Biochemist: How does a small helical binder grip a surface where acidic and basic side chains crowd around a few nonpolar patches? Our target is a 4-oxalocrotonate tautomerase-like domain-containing protein from Rhizobiaceae.

Target: MPFLHIRLAGRTLTDGERLHLQDEATRLAVTLLGKRAEATAVLVEGTPIADWTIGARRQKVAGHFEILISEGTNTAEEKARFITAAYALLEETLGAHLDPVTYVVIRDIAMDSWGYGGQTQESRRVAVAA

Starting minibinder: SLLEEFQDAEWDVAFFIHLIKKIHPLPEDDENYKEAKKIQEKAFEYRRKFFDSKDEKEKKKLLEKVLKLRKEALELFKKVLKEVEENQ

Backbone model:
Amino acid sequence: MPFLHIRLAGRTLTDGERLHLQDEATRLAVTLLGKRAEATAVLVEGTPIADWTIGARRQKVAGHFEILISEGTNTAEEKARFITAAYALLEETLGAHLDPVTYVVIRDIAMDSWGYGGQTQESRRVAVAA
Amino acid sequence: SLLEEFQDAEWDVAFFIHLIKKIHPLPEDDENYKEAKKIQEKAFEYRRKFFDSKDEKEKKKLLEKVLKLRKEALELFKKVLKEVEENQ
């Protein structure tokens, strides 16, 4: 049930490359974080390279990877493995010019602060727990 | 299925921890909460082994261990929640 947001700059992906990235991001959420593939949403967003700096310097390519998950569903070790693998996926996608100051962010969201289909994650589990 | 039971148990444990944190003044001082957390930590250790394993027979056995431990932790978390609610 995660939401993955991948921001890229400095490359225009083909449709095939974009689908590959989305499929690989989904596979990482499933295999490293134990998420359901069918409930994993992935947004790949292109941004202008001119909008990016690192150390106040222009970049040839840039990326950012954010994932929203429910709090308490993953350990620190699983998150560390995901951060490593997600960065490697960005490097594979963007190439060797990717600056190592490229962030992967995992956000633990309280179950009453997000959801899908118009329901909080908390409200979905209340029906099961009753 | 076993996979569906695993996923449901994982969500249930996280859900009850979430509820406890909303109303329990000092969950980290509650003996039943601490015991349930230890059991959950053990379950996470087996879940890591499950993800790392390449042997399908071993993976199924590990998943069964994770499920058993999560159900055990869940019952303690439910007890904690009930006791805190009764003291409200």

Structural biologist: It has to match charges and cover those patches without burying polar groups unpaired. All the structures and binding changes here are computed, with nothing measured. We compare each variant with the reference, the best design so far.

Biochemist: What happens with W to E at position 11 and F to A at position 15, in the binder's first helix?

Structural biologist: The pair is predicted to bind more tightly and becomes the reference. W11 lies against target M1, S70, M111, Q121 and R125. E11 keeps M1 and R125, meets T73, and adds a salt bridge to K35 and a hydrogen bond to S70. A15 retains only R125 from the ring's broader contacts. This partly basic patch may prefer a carboxylate to aromatic bulk.

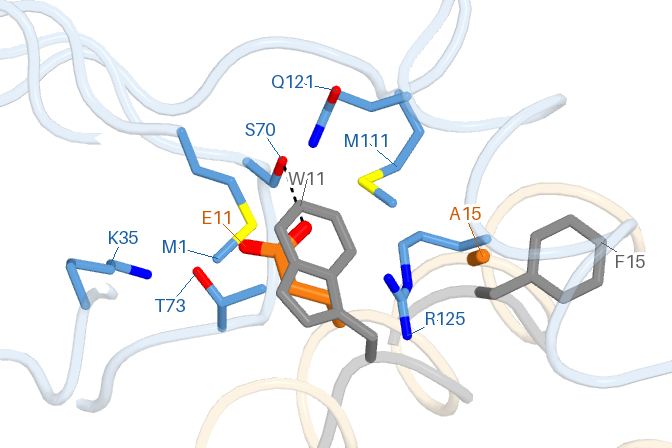
W to E at position 11 and F to A at position 15 near target M1, K35, S70 and R125, with old side chains gray, new ones orange and target residues blue. The close-ups each come from a single predicted structure, whose polar contacts are dashed; some don't hold up in repeat predictions, and the text doesn't count them.

Biochemist: And D to Q at position 8, with F to L at position 44 in helix 2?

Structural biologist: A predicted loss. Neutral Q8 still touches target R125 but forfeits the aspartate's salt bridges to it and R36. L44 hardly reaches target T75, where the phenylalanine rests. Either could be responsible.

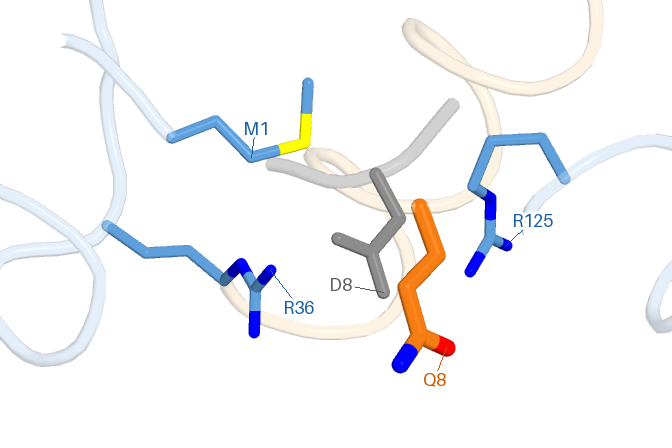
D to Q at position 8 near target R36 and R125.

Biochemist: What about E to V at position 10 and L to H at position 26?

Structural biologist: The calculation strongly favors them, and both enter the reference. Either side chain at position 10 touches target T73, but valine may suit the threonine's methyl group better. Loop position 26 makes no lasting target contact, so the size of the gain is not fully explained.

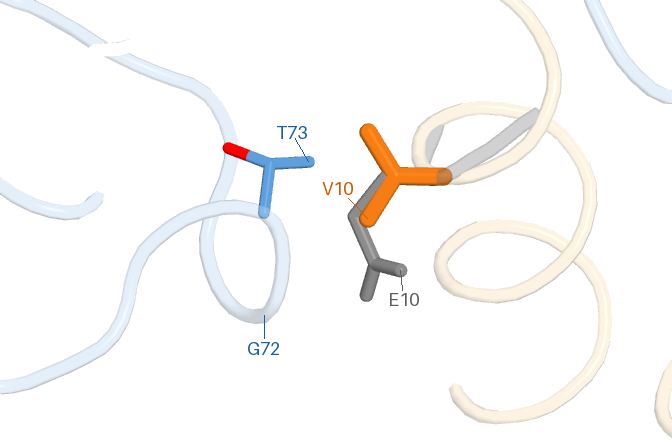
E to V at position 10 near target G72 and T73.

Biochemist: Suppose helix 2 takes E to K at position 45 and F to Y at position 51.

Structural biologist: That is expected to be a much weaker binder. F51 covers target T31, L32, G34 and E78. Y51 hydrogen-bonds to the G34 backbone but leaves L32 and E78. Position 45 has no stable target contact, though its charge reversal could still matter.

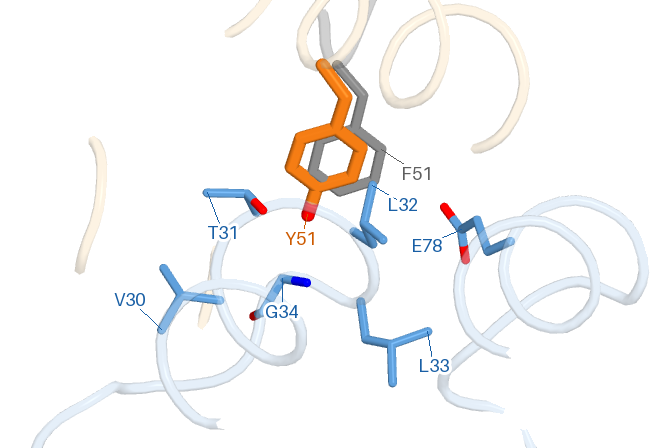
F to Y at position 51 near target T31, L32, G34 and E78.

Biochemist: How do E to D at position 4 and R to H at position 48 fare?

Structural biologist: Predicted binding is essentially unchanged, so the reference stays. D4 preserves the salt bridge to target R36. H48 gives up a salt bridge to target E77, but hydrogen-bonds to T75 and E78 and removes a positive charge near R81. Those effects may cancel.

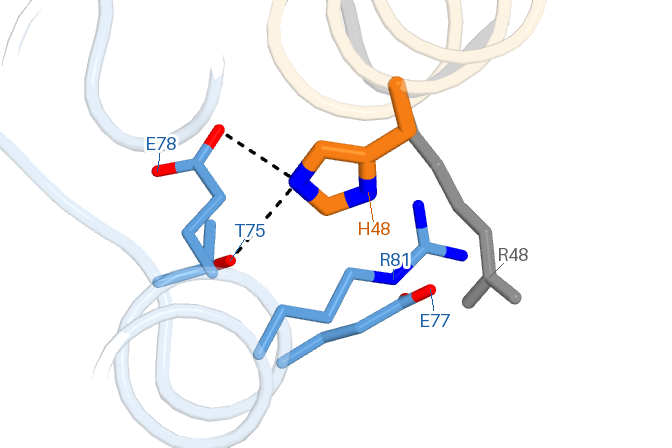
R to H at position 48 near target T75, E77, E78 and R81.

Biochemist: Take F to N at position 16 with F to L at position 44.

Structural biologist: The calculation disfavors that. F16 lies on target V126 and A129, and F44 on T73 and T75. The smaller replacements only graze V126 and T75, suggesting that too much nonpolar contact is lost.

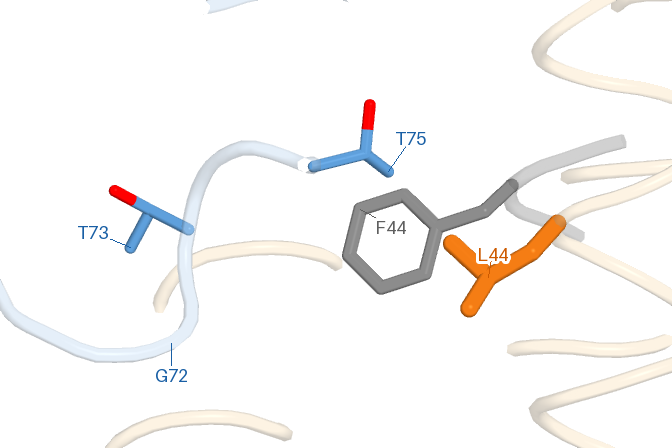
F to L at position 44 near target T73 and T75.

Biochemist: What of E to W at position 11, with K to E at position 65 in helix 3?

Structural biologist: A large predicted loss. Tryptophan recovers its old contacts, including target M111 and Q121, but cannot form the salt bridge to K35. Binder E4 also loses its bridge to target R36. Position 65 is off the interface, making tryptophan the likelier cause.

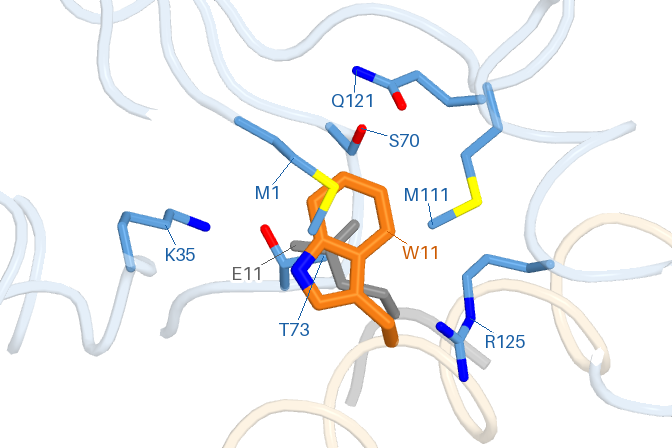
E to W at position 11 near target K35, M111, Q121 and R125.

Biochemist: And V to L at position 10, alongside F to Y at position 51?

Structural biologist: This variant is predicted to bind far more weakly. L10 still touches target T73, while binder E11 loses that contact. Y51 again hydrogen-bonds to the target's G34 backbone, now keeping L32 and E78. Such modest rearrangements leave the size of the drop unexplained.

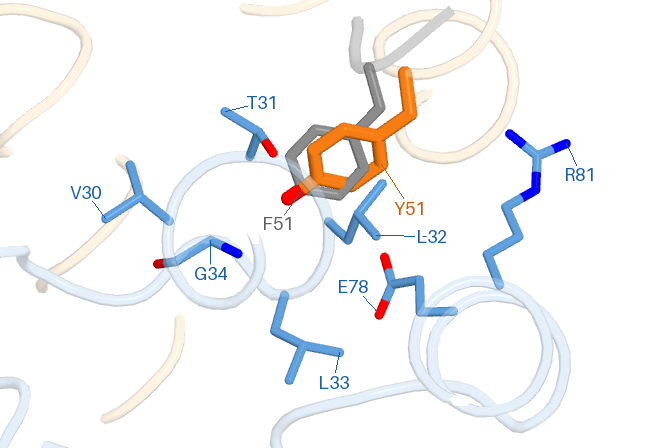
F to Y at position 51 near target T31, L32, G34 and E78.

Biochemist: What if R to Q at position 48 accompanies F to Y at position 51?

Structural biologist: The calculation finds about the same binding, and the reference stands. Q48 touches target E77 without a salt bridge, and no longer puts like charge beside R81. Y51 makes its G34 hydrogen bond but leaves T31 and L32. Tyrosine's effect therefore seems to depend on the accompanying mutation.

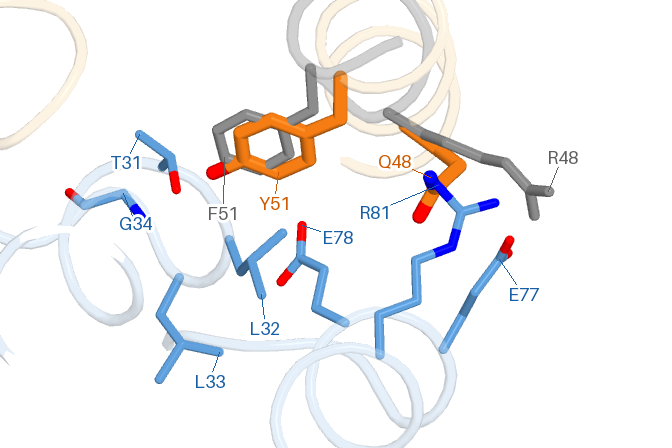
F to Y at position 51 and R to Q at position 48 near target G34, E77 and R81.

Biochemist: How about E to Y at position 4 and E to A at position 11?

Structural biologist: They are strongly disfavored by the calculation. Y4 trades the salt bridge to target R36 for a hydrogen bond to E38. A11 touches only target R125, abandoning M1, T73 and K35. Removing two acids from this basic region is plausibly costly.

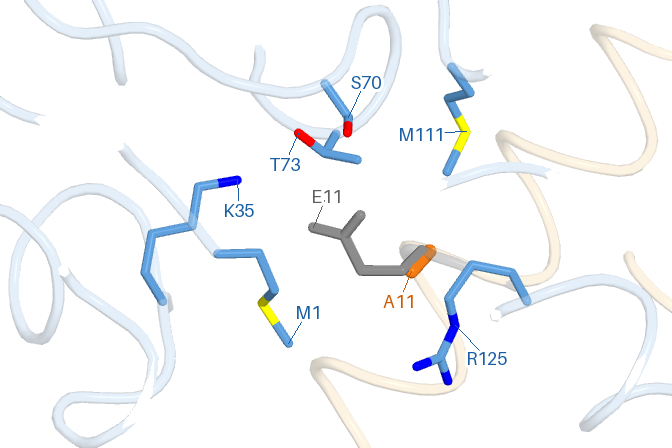
E to A at position 11 near target M1, K35, T73 and R125.

Biochemist: Consider E to D at position 11 and R to K at position 47.

Structural biologist: Binding is predicted to be much weaker. K47 preserves both the hydrogen bond to the target's T73 backbone and the salt bridge to E78. D11, one methylene shorter, loses target M1, T73 and K35. I infer that position 11 needs reach as well as charge.

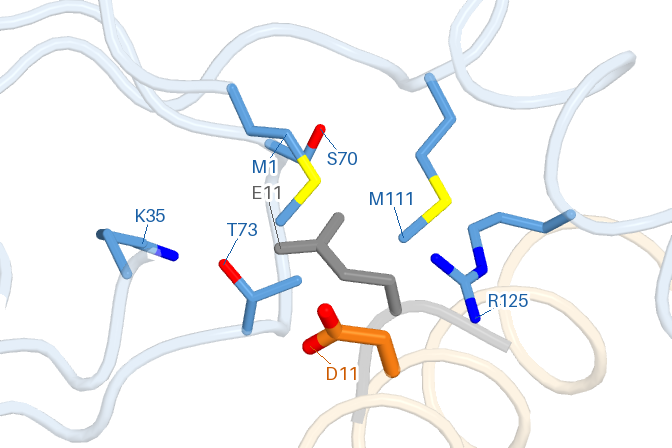
E to D at position 11 near target M1, K35, T73 and R125.

Biochemist: And K to R at position 22 with R to N at position 47?

Structural biologist: We expect a weaker binder. R22 maintains the salt bridges to target D112 and E122. N47 only hydrogen-bonds to target E78, losing the ion pair and the T73 backbone bond, so it looks the more probable cause.

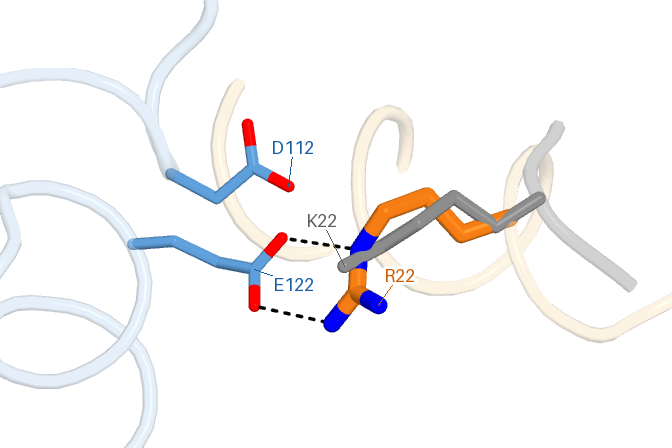
K to R at position 22 near target D112 and E122.

Biochemist: What comes of E to A at position 11 with F to N at position 16?

Structural biologist: A large loss is predicted. Alanine again keeps only target R125, while N16 leaves A129 and scarcely meets V126. Both mutations also appear in other disfavored pairs, so their shares are uncertain.

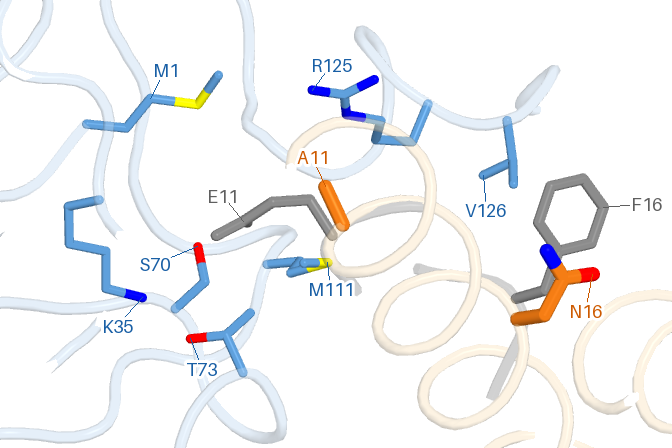
E to A at position 11 and F to N at position 16 near target K35, R125 and V126.

Biochemist: Now E to D at position 4, with L to Y at position 62 in helix 3?

Structural biologist: The calculation heavily disfavors this variant. D4 keeps its salt bridge to target R36, and position 62 has no persistent target contact, yet binder E11 loses target K35 and T73. Since D4 is tolerated alongside H48, an indirect effect of tyrosine on the binder's helices is possible.

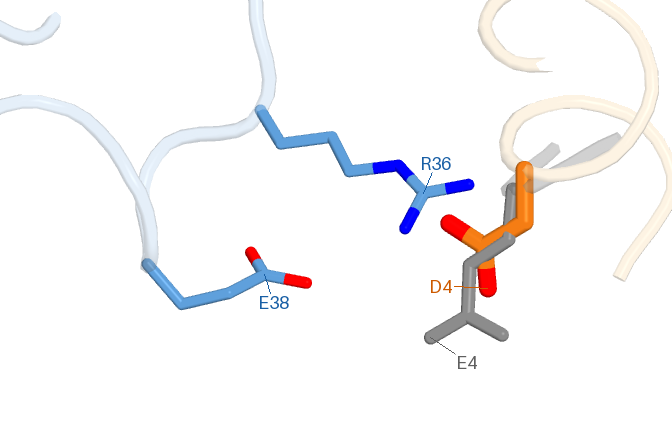
E to D at position 4 near target R36 and E38.

Biochemist: What about V to I at position 10 and D to N at position 52?

Structural biologist: That should bind far more weakly, by prediction. I10 stays on target T73, while N52 reduces a salt bridge with target R81 to a hydrogen bond. The lost charge may matter, as may extra bulk at position 10, where leucine also accompanies a loss.

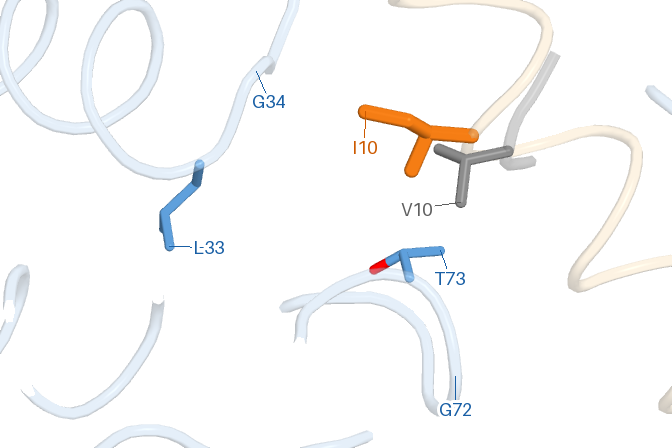
V to I at position 10 near target G72 and T73.

Biochemist: And R to L at position 70 with L to I at position 76, both in binder helix 3?

Structural biologist: A predicted gain, so this becomes the reference. Neither position contacts the target consistently, and any benefit is presumably indirect. Binder H18 gains target M111, F51 gains L33, and D8 adds a backbone hydrogen bond with R125. Binder E11 loses target K35 and T73, so that salt bridge is apparently dispensable.

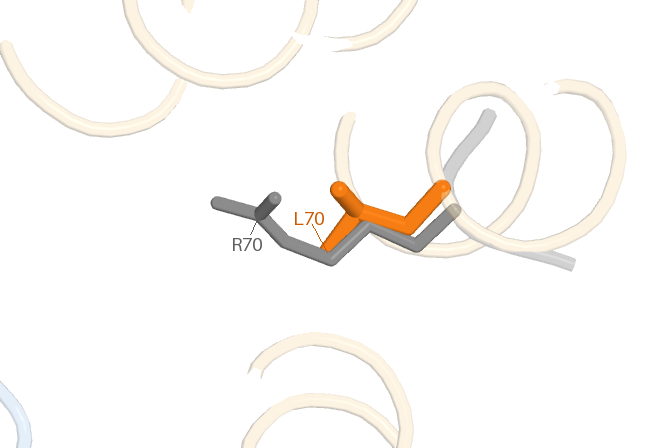
R to L at binder position 70, with no target residue close enough to draw.

Biochemist: How do F to I at position 44 and R to V at position 47 do?

Structural biologist: They give a large predicted loss. The reference has F44 on target T75 and R47 bonded to T73 and E78. Short, branched replacements probably cannot reproduce that, but the variant cannot be placed reliably on the target, so its contacts are unknown.

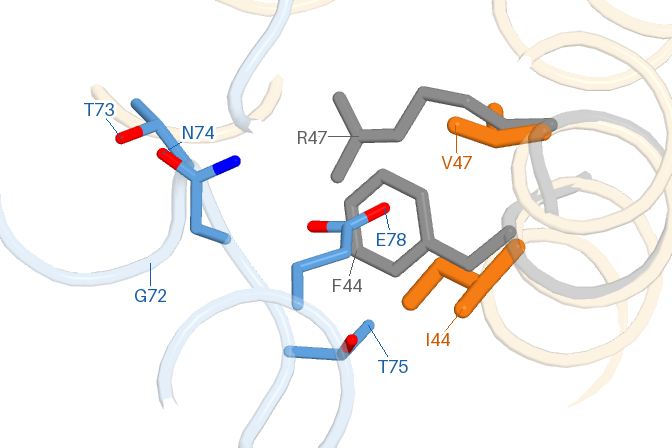
R to V at position 47 and F to I at position 44, overlaid on the reference pose near target T73, T75 and E78.

Biochemist: Which design is best overall?

Structural biologist: The one carrying V10, E11, A15, H26, L70 and I76. It has a confidently modelled interface and is predicted to bind much more tightly than the start.

Final minibinder: SLLEEFQDAVEDVAAFIHLIKKIHPHPEDDENYKEAKKIQEKAFEYRRKFFDSKDEKEKKKLLEKVLKLLKEALEIFKKVLKEVEENQ

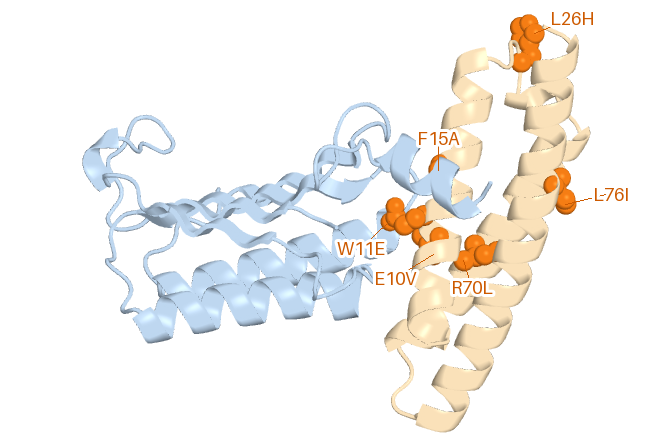
The final complex, with the target pale blue, the binder pale orange and side chains that differ from the start as orange spheres.

Biochemist: What does this target want from a binder?

Structural biologist: On helix 1, the predictions favor acids at positions 8 and 12 facing target R125, with D8 also pairing with R36. They favor glutamate at 11 against target M1 and R125, flanked by compact V10 on T73 and small A15 on M111. Binder H18 and K22 meet the target's acidic D112 and E122.

On helix 2, they favor phenylalanine at 44 on target T75, a long cation at 47 for E78, phenylalanine at 51 across T31 to G34, and an acid at 52 for R81. Position 48 appears more tolerant.

The predictions argue against tryptophan or short side chains at 11, larger ones at 10, shrinking the rings at 16 and 44, and removing the charges at 8, 47 and 52. Tyrosine at 51 shows no advantage. Because the mutations come in pairs, each preference remains an inference.